# Nanobody changes against a MurR/RpiR family transcriptional regulator

The target was a MurR/RpiR family transcriptional regulator from Alteromonadales.

Target sequence: MSLFIKIKALRASLSNSESKLADYTLNNPELIRNQSSIELASAANVSQSSVVKFAQKLGYKGFPEFKFAVVDALNQQSKQETKSTHGIHSSR

Starting nanobody, numbered sequentially along the chain: QVQLQESGGGLVQAGGSLRLSCATSTHLSSLDAVAWFRQAPGKEREFVAVLNLKDGSTDYANSVKNRFTISRDNAKNTVYLQMNSLKPEDTAVYYCAAFNLSRGYLSGEDNVNWGQGTQVTVSS

All structures and binding effects here were computed from modelled interfaces rather than measured.

## Round 1: L106F

With L106F in CDR3, predicted affinity roughly matched the starting design, which was retained. Leucine had packed on the target's Leu26, and in a shifted pose phenylalanine also reached Phe4, Pro29 and Gln77. That broader contact brought no clear benefit.

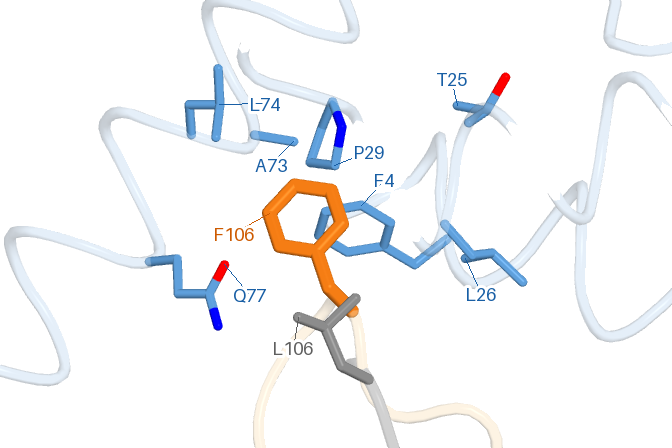
L106F near target Phe4, Leu26, Pro29 and Gln77, with the old binder laid onto the new pose, the old side chain gray, the new one orange and target residues blue. Here and below, any dashes link polar atoms that lie close in one sampled model; the text goes by what most predictions agree on, which may be fewer bonds.

## Round 2: S57G

S57G in CDR2 was predicted to make little difference to binding and was not kept. The pose moved, but serine and glycine both only grazed the target's Met1.

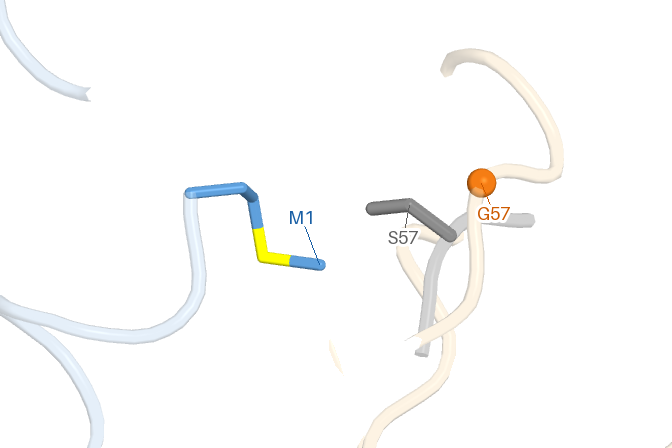
S57G beside target Met1.

## Round 3: N52D

In the modelled complex, the CDR2 variant N52D bound more favorably than the starting design and was carried forward. Like asparagine, aspartate packed on the target's Met1, but it added Ile5 and a hydrogen bond to the Ser2 backbone. A carboxylate is a good partner for backbone amides, which may have helped. The pose also shifted, breaking the salt bridge between the binder's Asp59 and the target's Lys6.

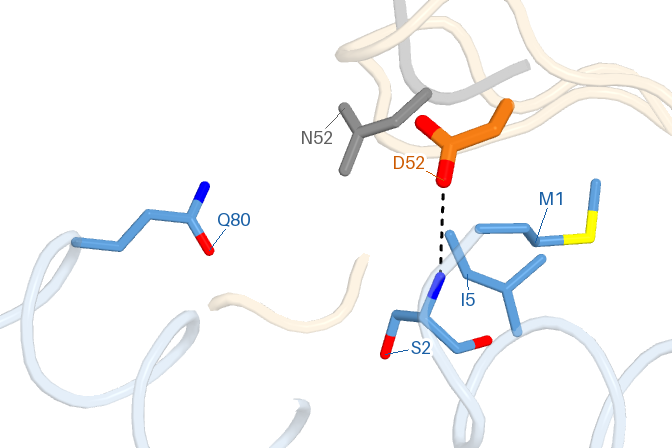
N52D with target Met1, Ser2, Ile5 and Gln80.

## Round 4: D59F

According to the prediction, D59F in CDR2 bound far better than the best design so far, and it was kept. Aspartate had been left packing only on the target's Met1, whereas phenylalanine also covered Lys6, Leu58 and Gly59. The ring probably suited a largely nonpolar patch, to which the lysine's aliphatic stem contributed.

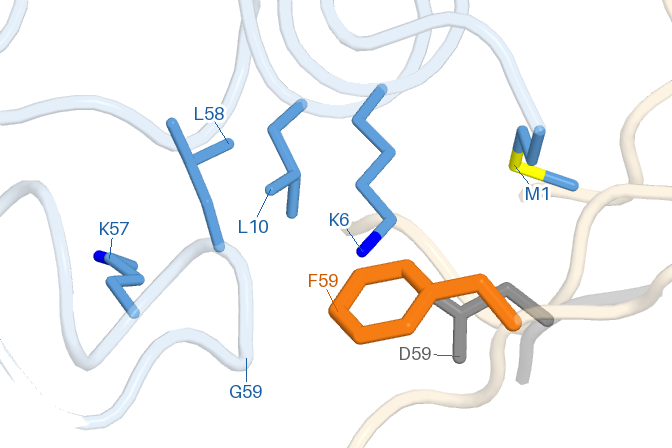
D59F with target Met1, Lys6, Leu10, Lys57, Leu58 and Gly59.

## Round 5: F59Q

With F59Q, the complex was expected to be less stable, so Phe59 stayed. Glutamine held the target's Met1 but lost Lys6, Leu58 and Gly59. This suggested that the ring had contributed more than simply removing a charge.

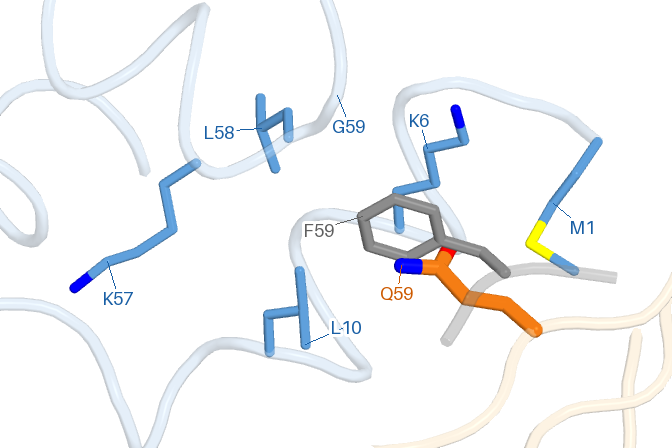
F59Q with target Met1, Lys6, Leu58 and Gly59.

## Round 6: L101Q

L101Q in CDR3 lowered predicted affinity relative to the best design so far and was dropped. Leucine had packed on the target's helical Phe4, Ile5 and Lys8, while glutamine found no lasting contact. In this pose, a polar amide was apparently a poor substitute for hydrophobic packing.

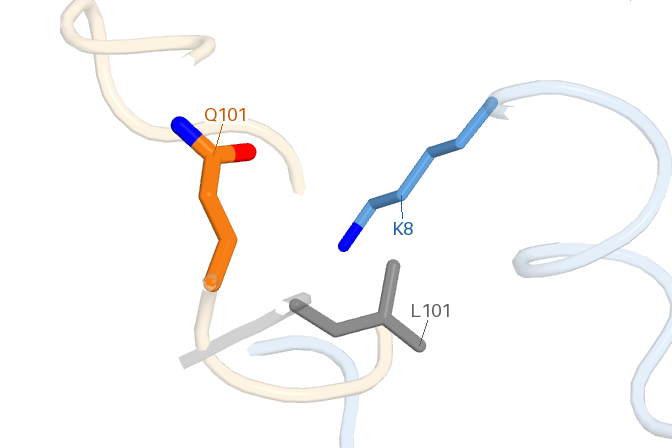
L101Q near target Lys8, with the old binder laid onto the new pose.

## Round 7: V50Y

V50Y in CDR2 was predicted to impair binding severely and was discarded. Tyrosine kept valine's contacts with the target's Met1 and Ala9 and added Ile5. However, the binder's Ala33 lost Ile5, its Phe47 lost Ala9, and its Ser57 lost a hydrogen bond to the Met1 backbone. The large ring probably crowded its neighbors off the target.

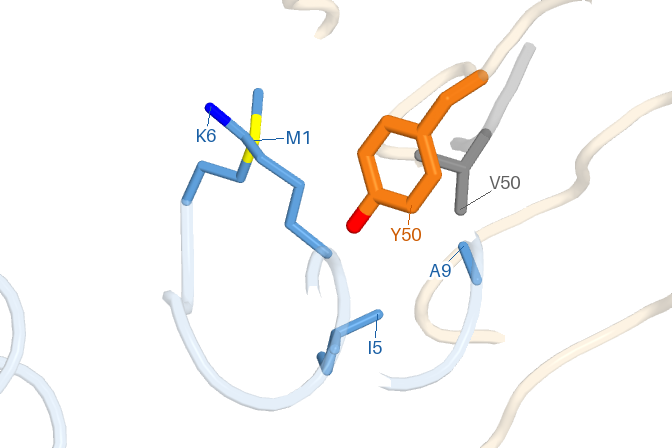
V50Y with target Met1, Ile5, Lys6 and Ala9.

## Round 8: V112W

In the modelled complex, the CDR3 variant V112W bound more favorably and became the best design so far, joining N52D and D59F. Valine had made no consistent contact, but tryptophan reached the target's Lys8 and Ala9, plausibly covering their nonpolar atoms with its broad indole. Elsewhere, the binder's Tyr105 gained Phe4 and Leu26, while its Val50 and Phe99 let go of Ala9, so the benefit may not have been purely local.

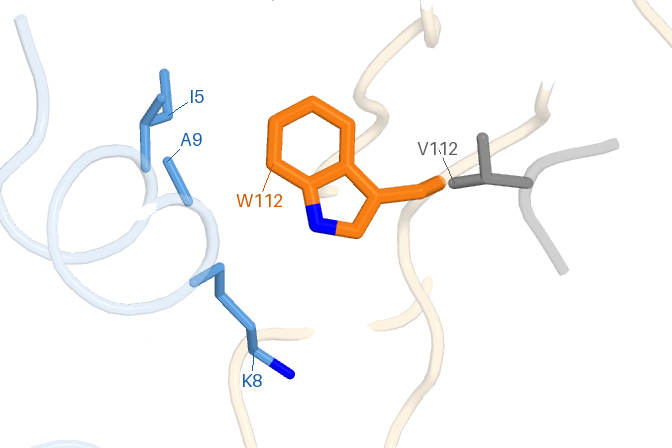
V112W with target Ile5, Lys8 and Ala9, with the old binder laid onto the new pose.

## Round 9: G104F

According to the prediction, G104F in CDR3 bound worse and was not kept. Glycine had just brushed the target's Gln77, and phenylalanine packed on Phe4, Lys8 and Leu26. In exchange, the binder's Tyr105 lost Leu26 and Pro29, and its Leu106 lost a backbone hydrogen bond to Lys8. The ring seemed to compete for a surface the loop already used.

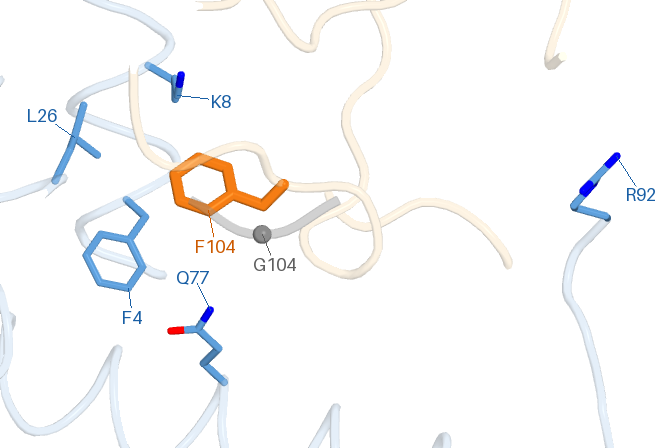
G104F with target Phe4, Lys8, Leu26 and Gln77.

## Round 10: N111L

With N111L in CDR3, the complex was expected to be less stable, so Asn111 stayed. Asparagine had both packed against and hydrogen-bonded to the target's Lys8. Leucine, similar in size but without a polar group, did neither. The binder's Tyr105 and Ser107 lost contacts too, suggesting that the amide helped position the loop.

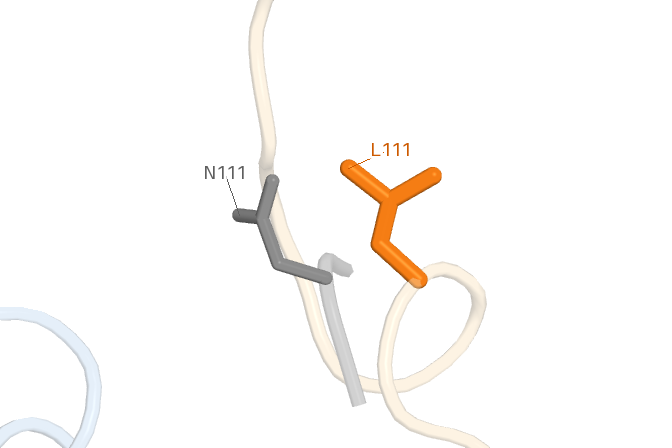
N111L with the old binder laid onto the new pose and no target residue close enough to draw.

## Round 11: L101V

With L101V, predicted affinity was about level with the best design so far, which stood. By now leucine only skimmed the target's Phe4 and Gln77, and valine only skimmed Gln80. The position had become peripheral since round 6, which probably explained the tolerance.

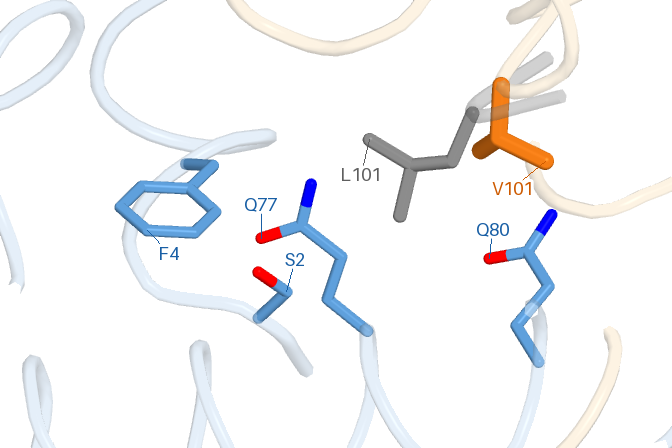
L101V with target Ser2, Phe4, Gln77 and Gln80.

## Round 12: F59D

Restoring the original aspartate with F59D was predicted to impair binding, and the change was dropped. Phenylalanine had packed on the target's Met1, Lys6, Leu10 and Leu58. Aspartate kept only Met1 and did not recover the Lys6 salt bridge. As with glutamine, a polar side chain apparently could not stand in for the ring.

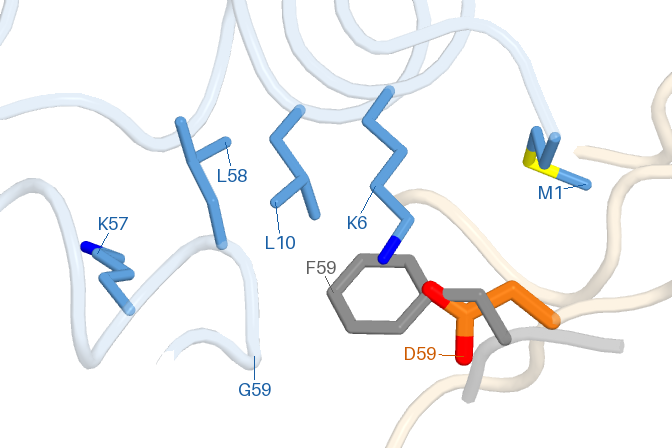
F59D with target Met1, Lys6, Leu10 and Leu58.

## Round 13: N111F

In the modelled complex, N111F bound far less favorably than the best design so far and was discarded. Phenylalanine still packed on the target's Lys8 but could not form asparagine's hydrogen bond. Both hydrophobic replacements thus pointed to a need for that polar contact, though the contacts did not explain why this loss was so large.

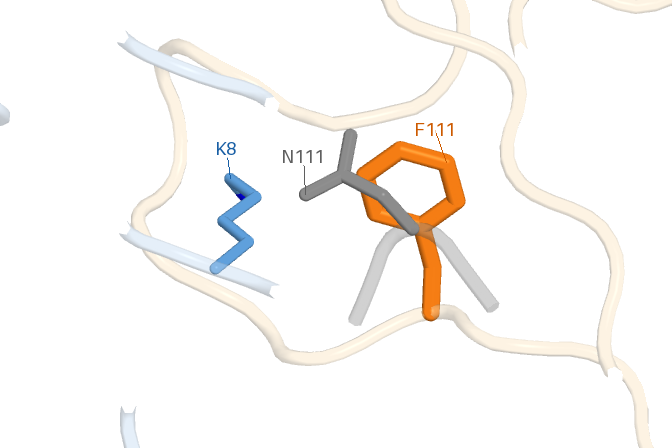
N111F beside target Lys8.

## Round 14: S107Y

According to the prediction, S107Y in CDR3 bound worse and was not kept. Serine had packed on the target's helical Asp23 and Leu26 and made two hydrogen bonds with Asn27, one involving backbone. Tyrosine merely packed on Asn27, its hydroxyl probably too far out to replace serine's.

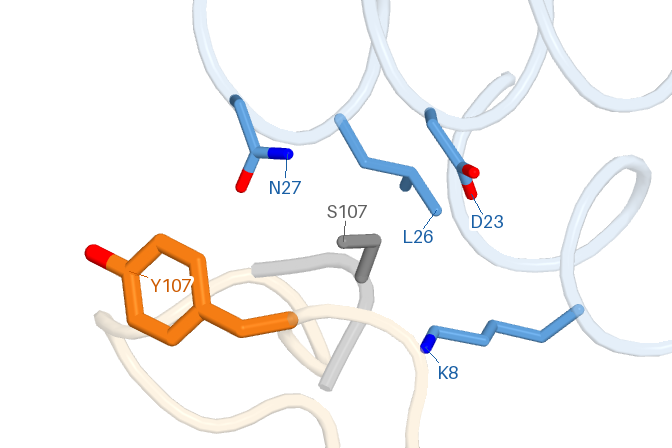
S107Y with target Lys8, Asp23, Leu26 and Asn27.

## Round 15: S107L

With S107L, the complex was expected to be less stable, and Ser107 stayed. Leucine also packed only on the target's Asn27, giving up Asp23, Leu26 and both hydrogen bonds. Even a medium-sized nonpolar group seemed unable to sit as closely as serine.

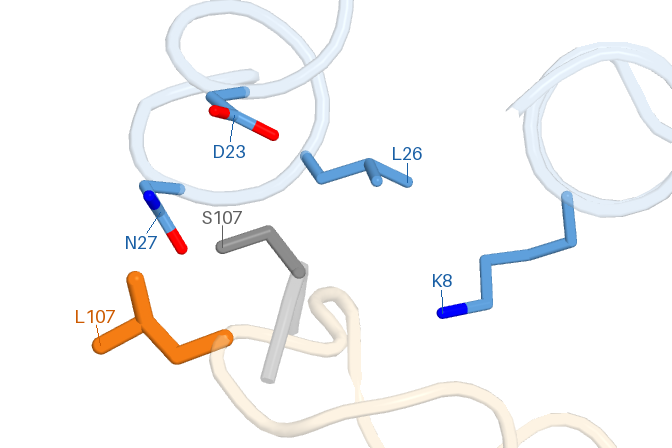
S107L with target Lys8, Asp23, Leu26 and Asn27.

## Round 16: L106N

L106N left predicted affinity essentially matched to the best design so far and was not adopted. Both residues made a backbone hydrogen bond with the target's Lys8. Together with the earlier phenylalanine result, this suggested that side-chain identity mattered little here.

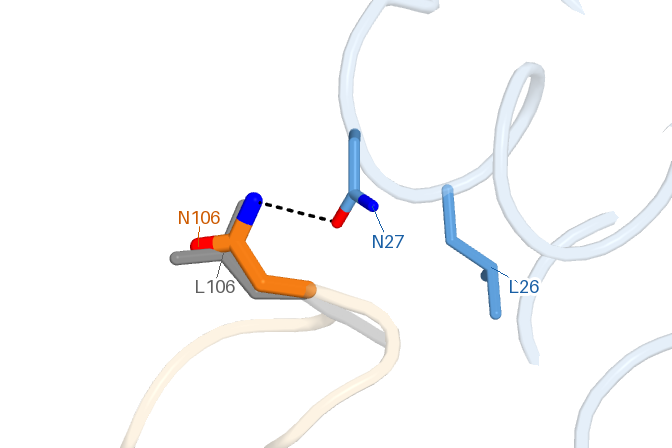
L106N near target Leu26 and Asn27.

## Round 17: W112R

W112R was predicted to weaken binding, so Trp112 stayed. Arginine lost the packing on the target's Lys8 and Ala9 and settled on nothing else, while the binder's Ser107 lost much of its hold. Like valine, arginine lacked a broad ring, and its charge may also have been unwelcome near Lys8.

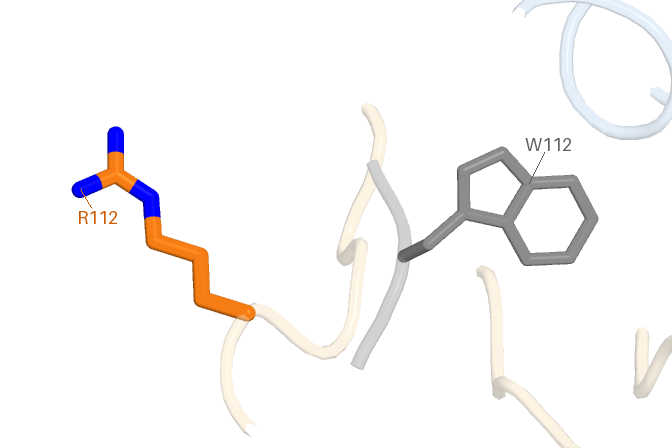
W112R with the old binder laid onto the new pose and no target residue close enough to draw.

## Round 18: S107E

In the modelled complex, S107E bound less favorably and was dropped. Glutamate gave up serine's contacts with the target's Asp23, Leu26 and Asn27 and only brushed Lys8. Polarity alone was apparently insufficient in a longer side chain, and repulsion from Asp23 may have added to the cost.

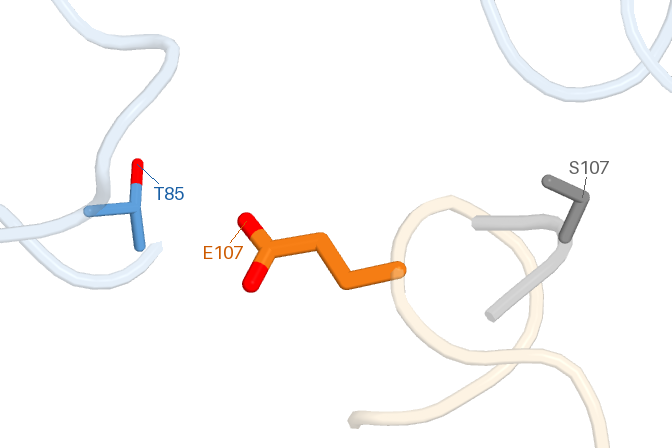
S107E near target Thr85, with the old binder laid onto the new pose.

## Round 19: S107M

According to the prediction, S107M bound worse than the best design so far and was not kept. Despite its flexibility, methionine lost all of serine's contacts and formed no stable ones of its own. Every larger replacement had forfeited the hydrogen bonds to the target's Asn27, suggesting a site suited to a small hydroxyl.

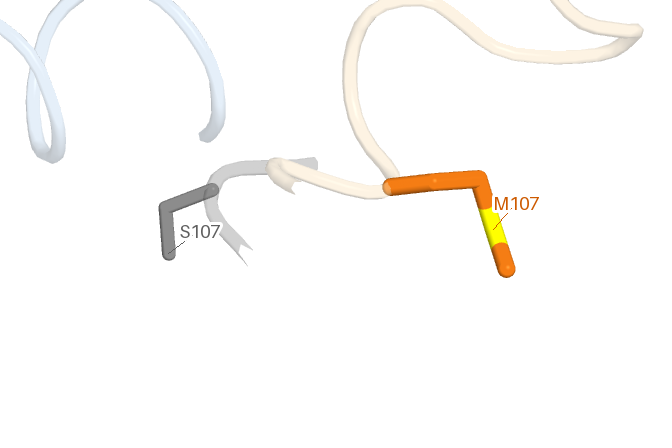
S107M with the old binder laid onto the new pose and no target residue close enough to draw.

## The design with N52D, D59F and V112W

The best design overall carried these three changes. It was predicted to bind far better than the starting nanobody, and its interface was modelled with confidence.

Final sequence: QVQLQESGGGLVQAGGSLRLSCATSTHLSSLDAVAWFRQAPGKEREFVAVLDLKDGSTFYANSVKNRFTISRDNAKNTVYLQMNSLKPEDTAVYYCAAFNLSRGYLSGEDNWNWGQGTQVTVSS

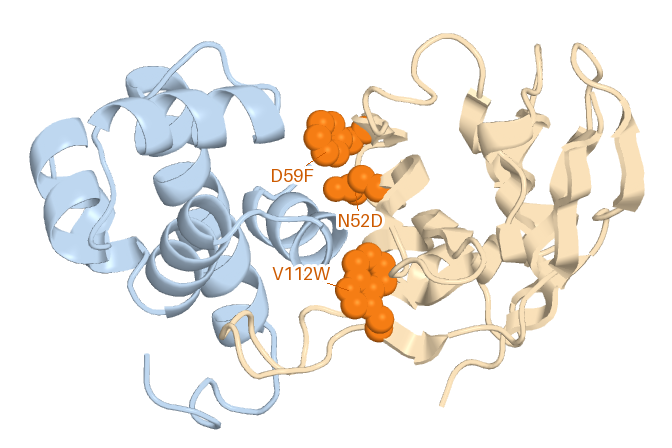
The whole final complex, with the target pale blue, the binder pale orange and side chains that differ from the start as orange spheres.

## What this target wants from a binder

The predictions favored nonpolar coverage of the target's N-terminus and first helix. On the binder, that meant an aromatic ring at 59 against the target's Met1, Lys6, Leu10 and Leu58, and tryptophan at 112 against Lys8 and Ala9. The binder's Ala33, Phe37, Phe47 and Phe99 packed along the same helix, and Tyr105 covered the target's Phe4, Leu26, Pro29 and Gln77, although none of these was varied.

The models also favored compact polar residues at particular binder positions: Ser107 for the target's Asn27, Asn111 for its Lys8, and Asp52 beside its Met1. Asp52's hydrogen bond to the target's Ser2 did not persist in the final model, so its role was less certain.

The changes to avoid, by these predictions, were large rings at binder positions 50 and 104, anything longer than serine at 107, hydrophobic residues at 111, polar residues at 59 and arginine at 112. Position 106 was tolerant, as was 57 in the starting design, while 101 accepted valine late on but had disfavored glutamine when it still packed on the helix. Added bulk tended to help where it reached poorly covered surface and to hurt where it displaced existing contacts.